Q: A loop proline, flanked by valine and glycine, marks this site on a bacterial hydrogenase maturation protease.

The target sequence is: MRILILGLGNTLLSDEGVGIHVIKALAERISPGDEEIELVDGGTLSFTLAGPIGESEALVVVDAAQIRDVPGSLRVYEGEAMDRFLLGNRKSSVHEVGLTDLMSIARLTDSWPARRALVAIQPAVVDWGEVPTEAVAEAVPLACERICSLIEAWRHDPA

The starting nanobody, numbered sequentially along its chain, is: QWQLVESGGGLVQAGGSLRLSCTASGFSISTFNMGWYRQTAGNEREWVAFITKGGSTYYADSVKGRFTISRDNAKNTVYLQMNSLKPEDTAVYYCATVEATADGTPKYWGQGTPVTVSS

Predicted structure:
């Protein structure tokens, strides 16, 4: 199963970079020889990500998002719940353009992965800073655990 | 049994101040991140203020600069100082434990204390 794990954000903007911090932390946990998992720093989203997304069989996106709870709160939106969150929360996304557009492209080409999830982390600060706030930093290892558990579940139950 | 009991709510005029208290029994707050939430009729609870066990504080945009969260671990109590109150601050205020865990550590809630801000 080809699995794309896409981290979004800008590490120069404090909590906006949390998705990238999760990707970096996750790289230390995943076996280096696992050729099925691709970890991608998606940064400031580009339409060039449409190819990798459409070619993947499973997708995990990690991003800072407004989920209306305390900073560092973590929610996982799987499958259609991810789609509803993205469409219903365009203004709440730190990266308000790109991800819904990429989803639309993948849907139009019938390549939106059936196995998909958004790992959303509530930010406290989106302003200049190279490190996340304490509350958001606490979410990084938890996000890694949740992603590893999700991947393991998908691999043991291939659709 | 683990309990959180809020107090200090009431009726206050716009521009006024209130101080809410939340006292824990059956456990120590020193190992918990703690939060204040509020709820108006027909709406979901929304977070207001959050204080980590390390003492870092965070506020919702609607209350920044007006509300201050603090903790006194020796008294097992969390406070919310609410200044420059507005009619839109009218709600039932709840104290809660807050944990950022993947396993969904049990969240303990108080019963709430109502706050009414009149114009």

How do they meet?

A: Every structure and binding outcome here comes from computation, not measurement. The target's Pro71 lies against binder residues Trp47, Phe50 and Tyr58. Nearby, the target's acidic Asp69, Glu134 and Glu138 form hydrogen bonds with the nanobody. This is the working design until a step improves on it.

Q: What does Y58N, in CDR2, do?

A: It ranks worse. Tyr58 rests against the target's Pro71, Ala124, Thr133 and Ala135, and with asparagine no reliable binding pose emerges. The small amide probably cannot cover this largely nonpolar patch.

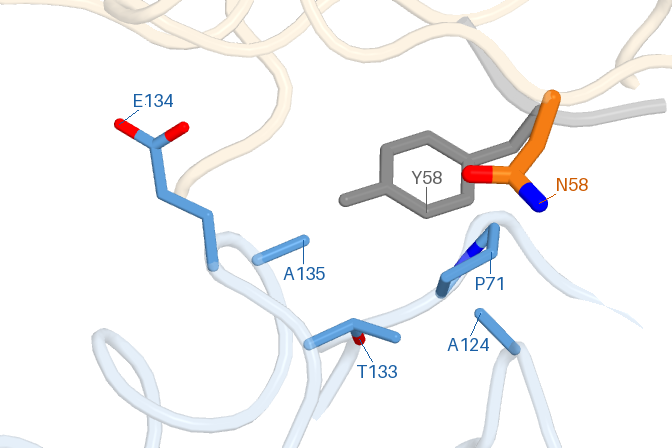
Y58N, with the old side chain gray, the new one orange, and target residues including Pro71, Ala124 and Ala135 blue. Dashes in these pictures mark polar contacts in a single prediction; the description keeps to bonds found in a majority of the models.

Q: How about F50E and S56F in CDR2, with V98Y in CDR3?

A: Together they are expected to hurt. Phe50 and Val98 originally touch the target's Val70, while Ser56 hydrogen-bonds to its Glu134. The variant's placement is uncertain, but a charge against nonpolar surface and a lost hydroxyl are plausible costs.

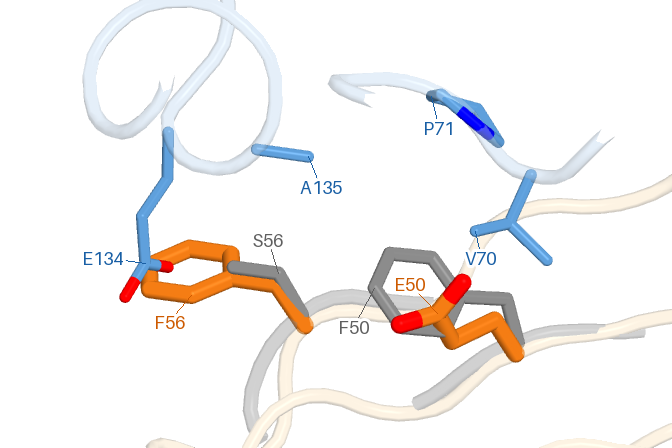
F50E and S56F overlaid on the earlier pose, near target Val70, Pro71 and Glu134.

Q: And T52R and Y58F in CDR2, plus A100G in CDR3?

A: This variant ranks worse, with no dependable pose. It alters Thr52, which leans on the target's Glu134, removes the Tyr58 hydroxyl, and trims Ala100, which only grazes the target. Their effects cannot be separated.

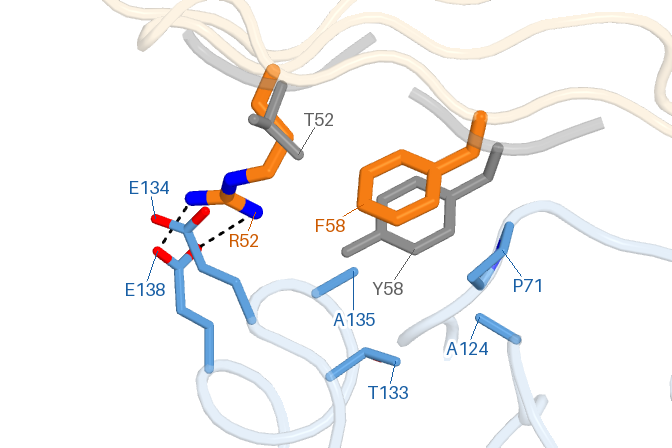
Y58F and T52R near target Pro71, Glu134 and Glu138.

Q: What if Y58F comes with G54A, also in CDR2, and V98L?

A: That is expected to be a weaker binder. Gly54 sits just within reach of the target's Glu134, and Val98 meets its Val70. Added bulk or the missing hydroxyl could matter, but the new contacts are too uncertain to tell.

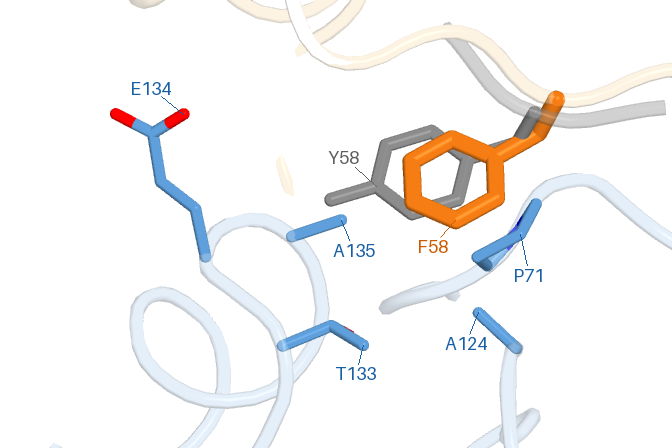
Y58F beside target Pro71, Thr133 and Ala135.

Q: How does Y58I fare alone?

A: It ranks worse, and the nanobody finds no clear position. Isoleucine is hydrophobic, which suggests that the patch around the target's Pro71 needs more than a greasy partner.

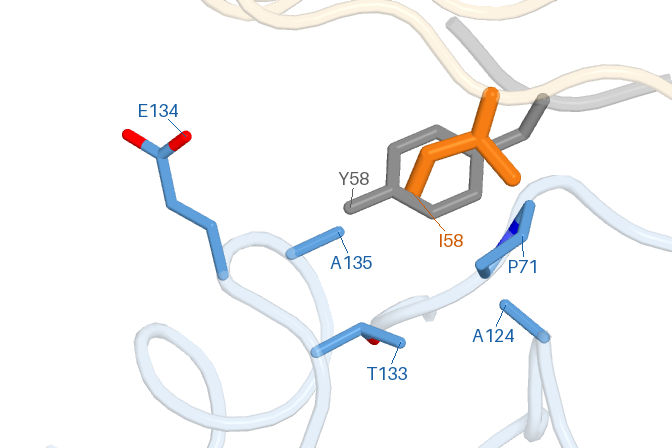
Y58I beside target Pro71, Ala124 and Ala135.

Q: What about N33D in CDR1, F50W in CDR2 and A102V in CDR3?

A: The combination is expected to hurt, and its pose is unresolved. Asn33 hydrogen-bonds to the target's Glu138, which aspartate might repel. Tryptophan may crowd the space Phe50 fills against target Val70, Pro71 and Ala135. Ala102 has no stable contact to lose.

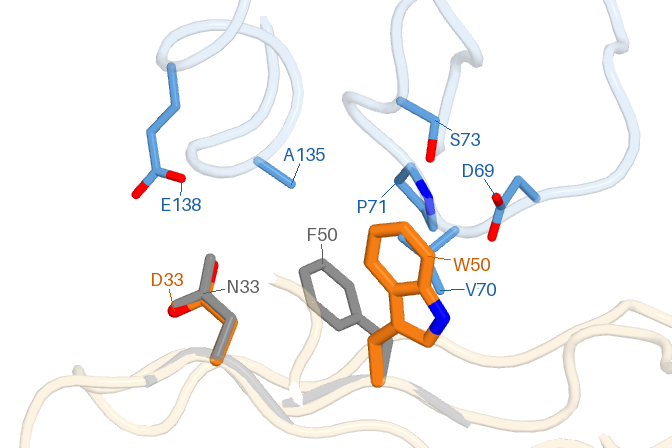
F50W and N33D overlaid on the earlier pose, near target Val70, Pro71 and Glu138.

Q: And Y58M by itself?

A: It ranks worse, so the starting sequence remains the working design. The tyrosine's contacts give way to an uncertain pose, perhaps because a flexible chain imitates a flat ring poorly.

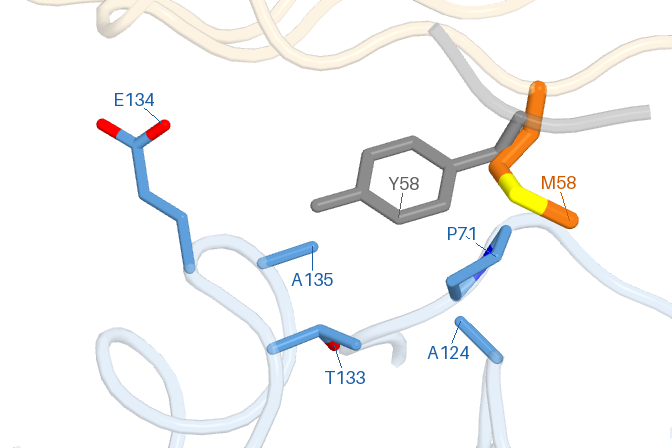
Y58M beside target Pro71, Thr133 and Ala135.

Q: What happens with A102P in CDR3?

A: It is expected to be a far stronger binder and becomes the working design. Where alanine makes no lasting contact, proline nestles against the target's helical Leu142, Glu145 and Arg146. Binder Asp103 gains a salt bridge to that arginine, and binder Thr105 a hydrogen bond to the target's Leu74 backbone. Proline's rigid ring may shape the loop to fit. Meanwhile, Asn33 loses its bond to target Glu138, and Thr52 its packing against target Glu134.

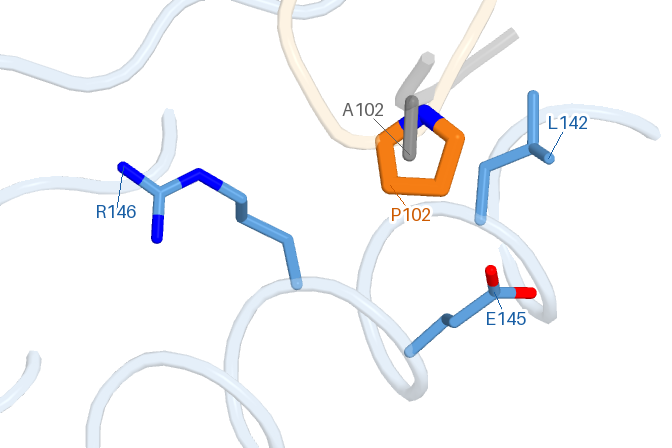
A102P beside target Leu142, Glu145 and Arg146.

Q: From there, what do F50Y and the CDR3 substitutions P102Y and G104V do?

A: They rank far worse. Tyr50 still meets the target's Val70, and Val104 gains packing against its Ser73 and Leu74. However, Tyr102 lacks proline's contact with target Leu142, and Thr105 loses its backbone bond. The bulkier loop may sit less well despite its new contacts.

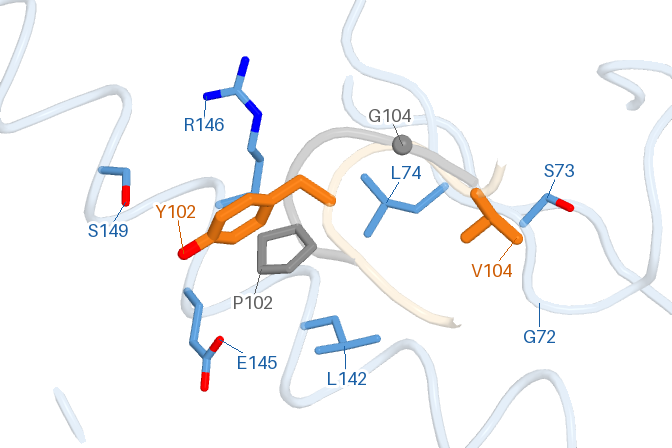
P102Y and G104V near target Ser73, Leu74, Glu145 and Arg146.

Q: What about Y58R, P102L and D103T?

A: This step is expected to hurt greatly, and yields no trustworthy pose. It replaces Tyr58, now also hydrogen-bonded to the target's Ala135 backbone, along with the helix-facing proline and the charge that pairs with target Arg146. Any of these could contribute.

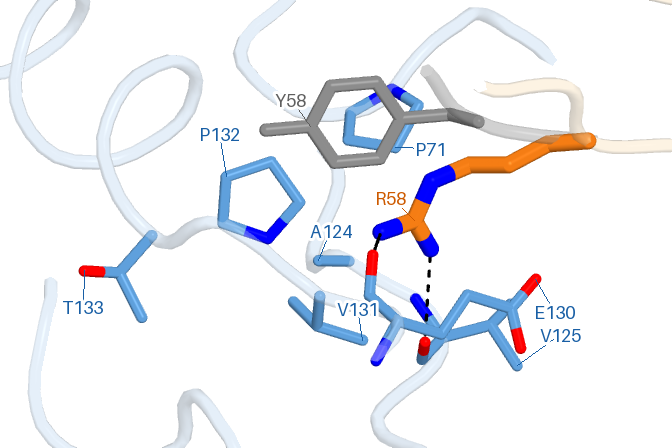
Y58R near target Pro71, Ala124 and Thr133.

Q: And T101R alone, in CDR3?

A: It ranks far worse. Thr101 only brushes the target's Leu74 and Leu142, so lost contacts hardly explain why the pose becomes uncertain. A long, charged side chain may fit poorly near those leucines.

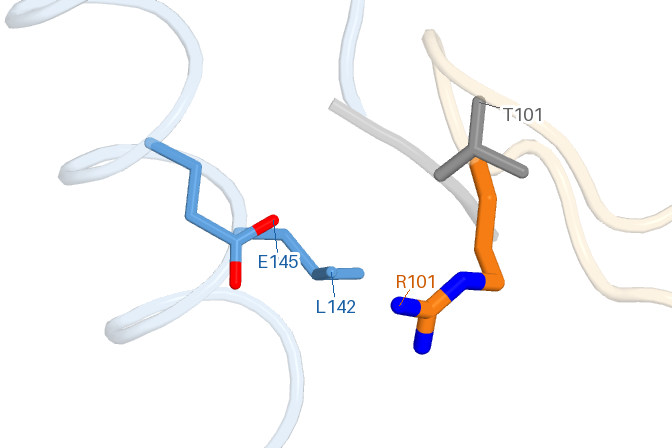
T101R near target Leu142 and Glu145.

Q: How do N33A, Y58V and T105W, one in each CDR, fare?

A: The result is expected to be a much weaker binder, without a settled pose. Asn33 now hardly reaches the target. Likelier costs are losing the Tyr58 ring and putting bulk where Thr105 meets target Ser73 and Leu74.

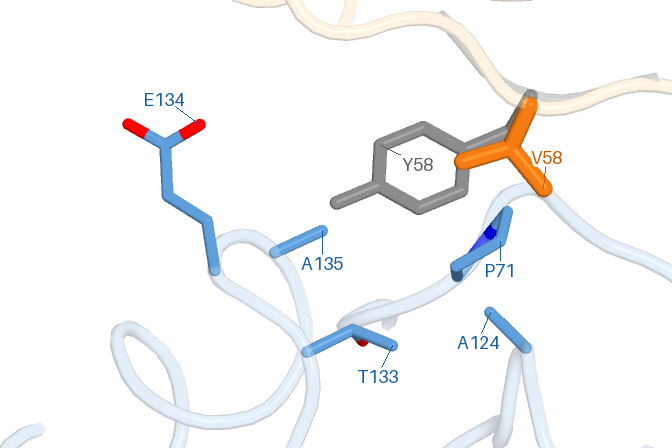
Y58V overlaid on the earlier pose, near target Pro71 and Ala135.

Q: What of P102N, D103Y and T105I, all in CDR3?

A: They rank far worse, and the complex cannot be placed reliably. Gone are the proline against the target's helix, the charge facing its Arg146 and the threonine bonded to its Leu74, which together probably hold this loop in place.

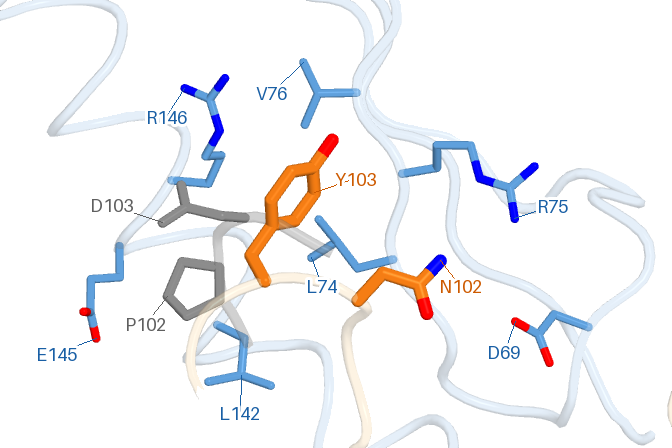
P102N and D103Y overlaid on the earlier pose, near target Leu74, Leu142 and Arg146.

Q: What about G54R in CDR2, with A100N and P106E in CDR3?

A: These are expected to help, and all three enter the working design. Arg54 turns a glancing contact with the target's Glu134 into packing and a salt bridge. Asn100 hydrogen-bonds to the backbone of target Gly72, a residue alanine only skims. Binder position 106 makes no consistent contact before or after, and Thr105 shifts its hydrogen bond from target Leu74 to Ser73. The new polar pairings plausibly explain the gain, though no substitution is isolated.

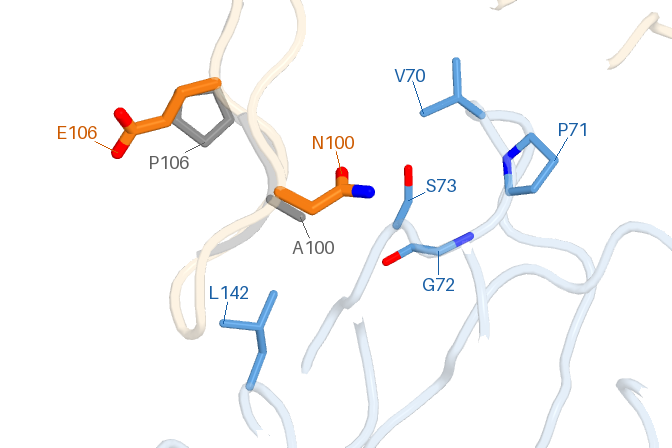
A100N and P106E, with target Pro71, Gly72 and Ser73.

Q: And R54K, T101E and P102K?

A: That ranks worse. Lys54 still lies against the target's Glu134 but lacks the salt bridge, and Glu101 loses threonine's faint contacts. Lys102 merely grazes target Arg146, giving up proline's packing along the helix. Both loops may share the cost.

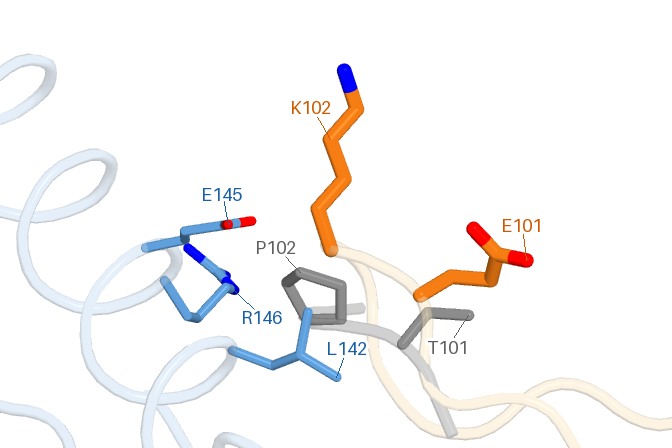
P102K and T101E near target Leu142, Glu145 and Arg146.

Q: What do F50L and Y58M do alongside K107T in CDR3?

A: They are expected to make a far weaker binder. Leu50 keeps contact with the target's Val70, but Met58 loses target Thr133 and the Ala135 backbone bond. Thr107 gives up lysine's salt bridge to target Asp69, and binder Trp47 and Thr105 lose hydrogen bonds. New contacts from binder Val98 and Asn100 apparently cannot compensate.

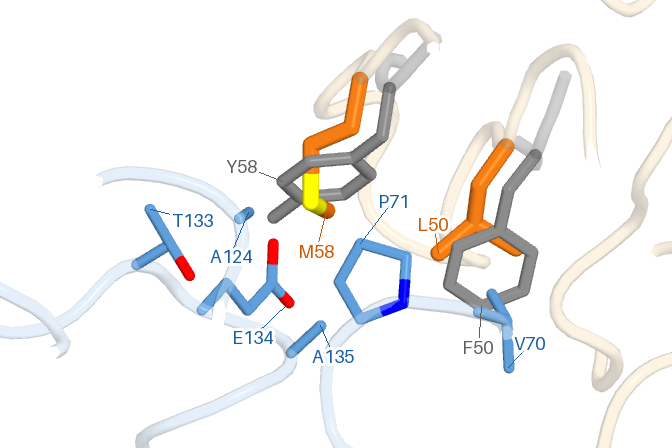
Y58M and F50L near target Val70, Pro71 and Ala135.

Q: Which design ranks best overall?

A: The one carrying G54R, A100N, A102P and P106E. It ranks far better than the start, with a confidently predicted interface.

Its sequence is: QWQLVESGGGLVQAGGSLRLSCTASGFSISTFNMGWYRQTAGNEREWVAFITKRGSTYYADSVKGRFTISRDNAKNTVYLQMNSLKPEDTAVYYCATVENTPDGTEKYWGQGTPVTVSS

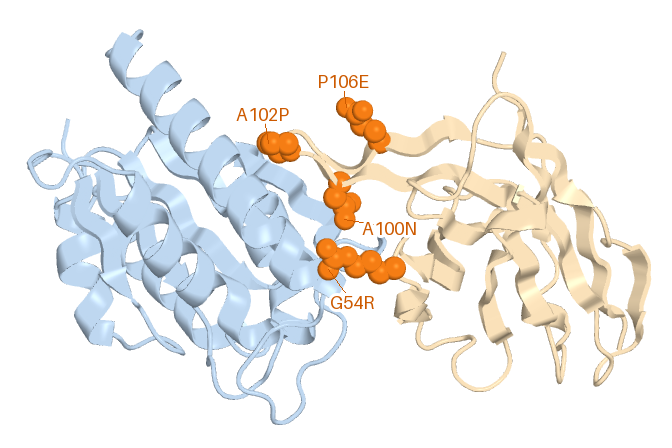
The final complex, with the target pale blue, the binder pale orange and the substituted side chains as orange spheres.

Q: What does this target want from a binder?

A: The predictions favor aromatic cover around the target's Val70 and Pro71, supplied by binder Trp47, Phe50 and Tyr58. Tyrosine offers both a ring and a hydroxyl, and every variant replacing Tyr58 ranks worse. Against the helix bearing target Leu142, they favor proline at binder position 102, the only gain traced to a single substitution.

Around these, they favor complementary charges: binder Arg54, Asp103 and Lys107 opposite target Glu134, Arg146 and Asp69, respectively. Binder Tyr37, Thr52, Ser56, Asn100 and Thr105 add hydrogen bonds, although none of these polar contacts is tested alone. The predictions disfavor arginine at binder position 101 and, in the combinations tried, replacing Phe50 or Pro102 or putting bulky hydrophobic side chains at positions 103 to 105.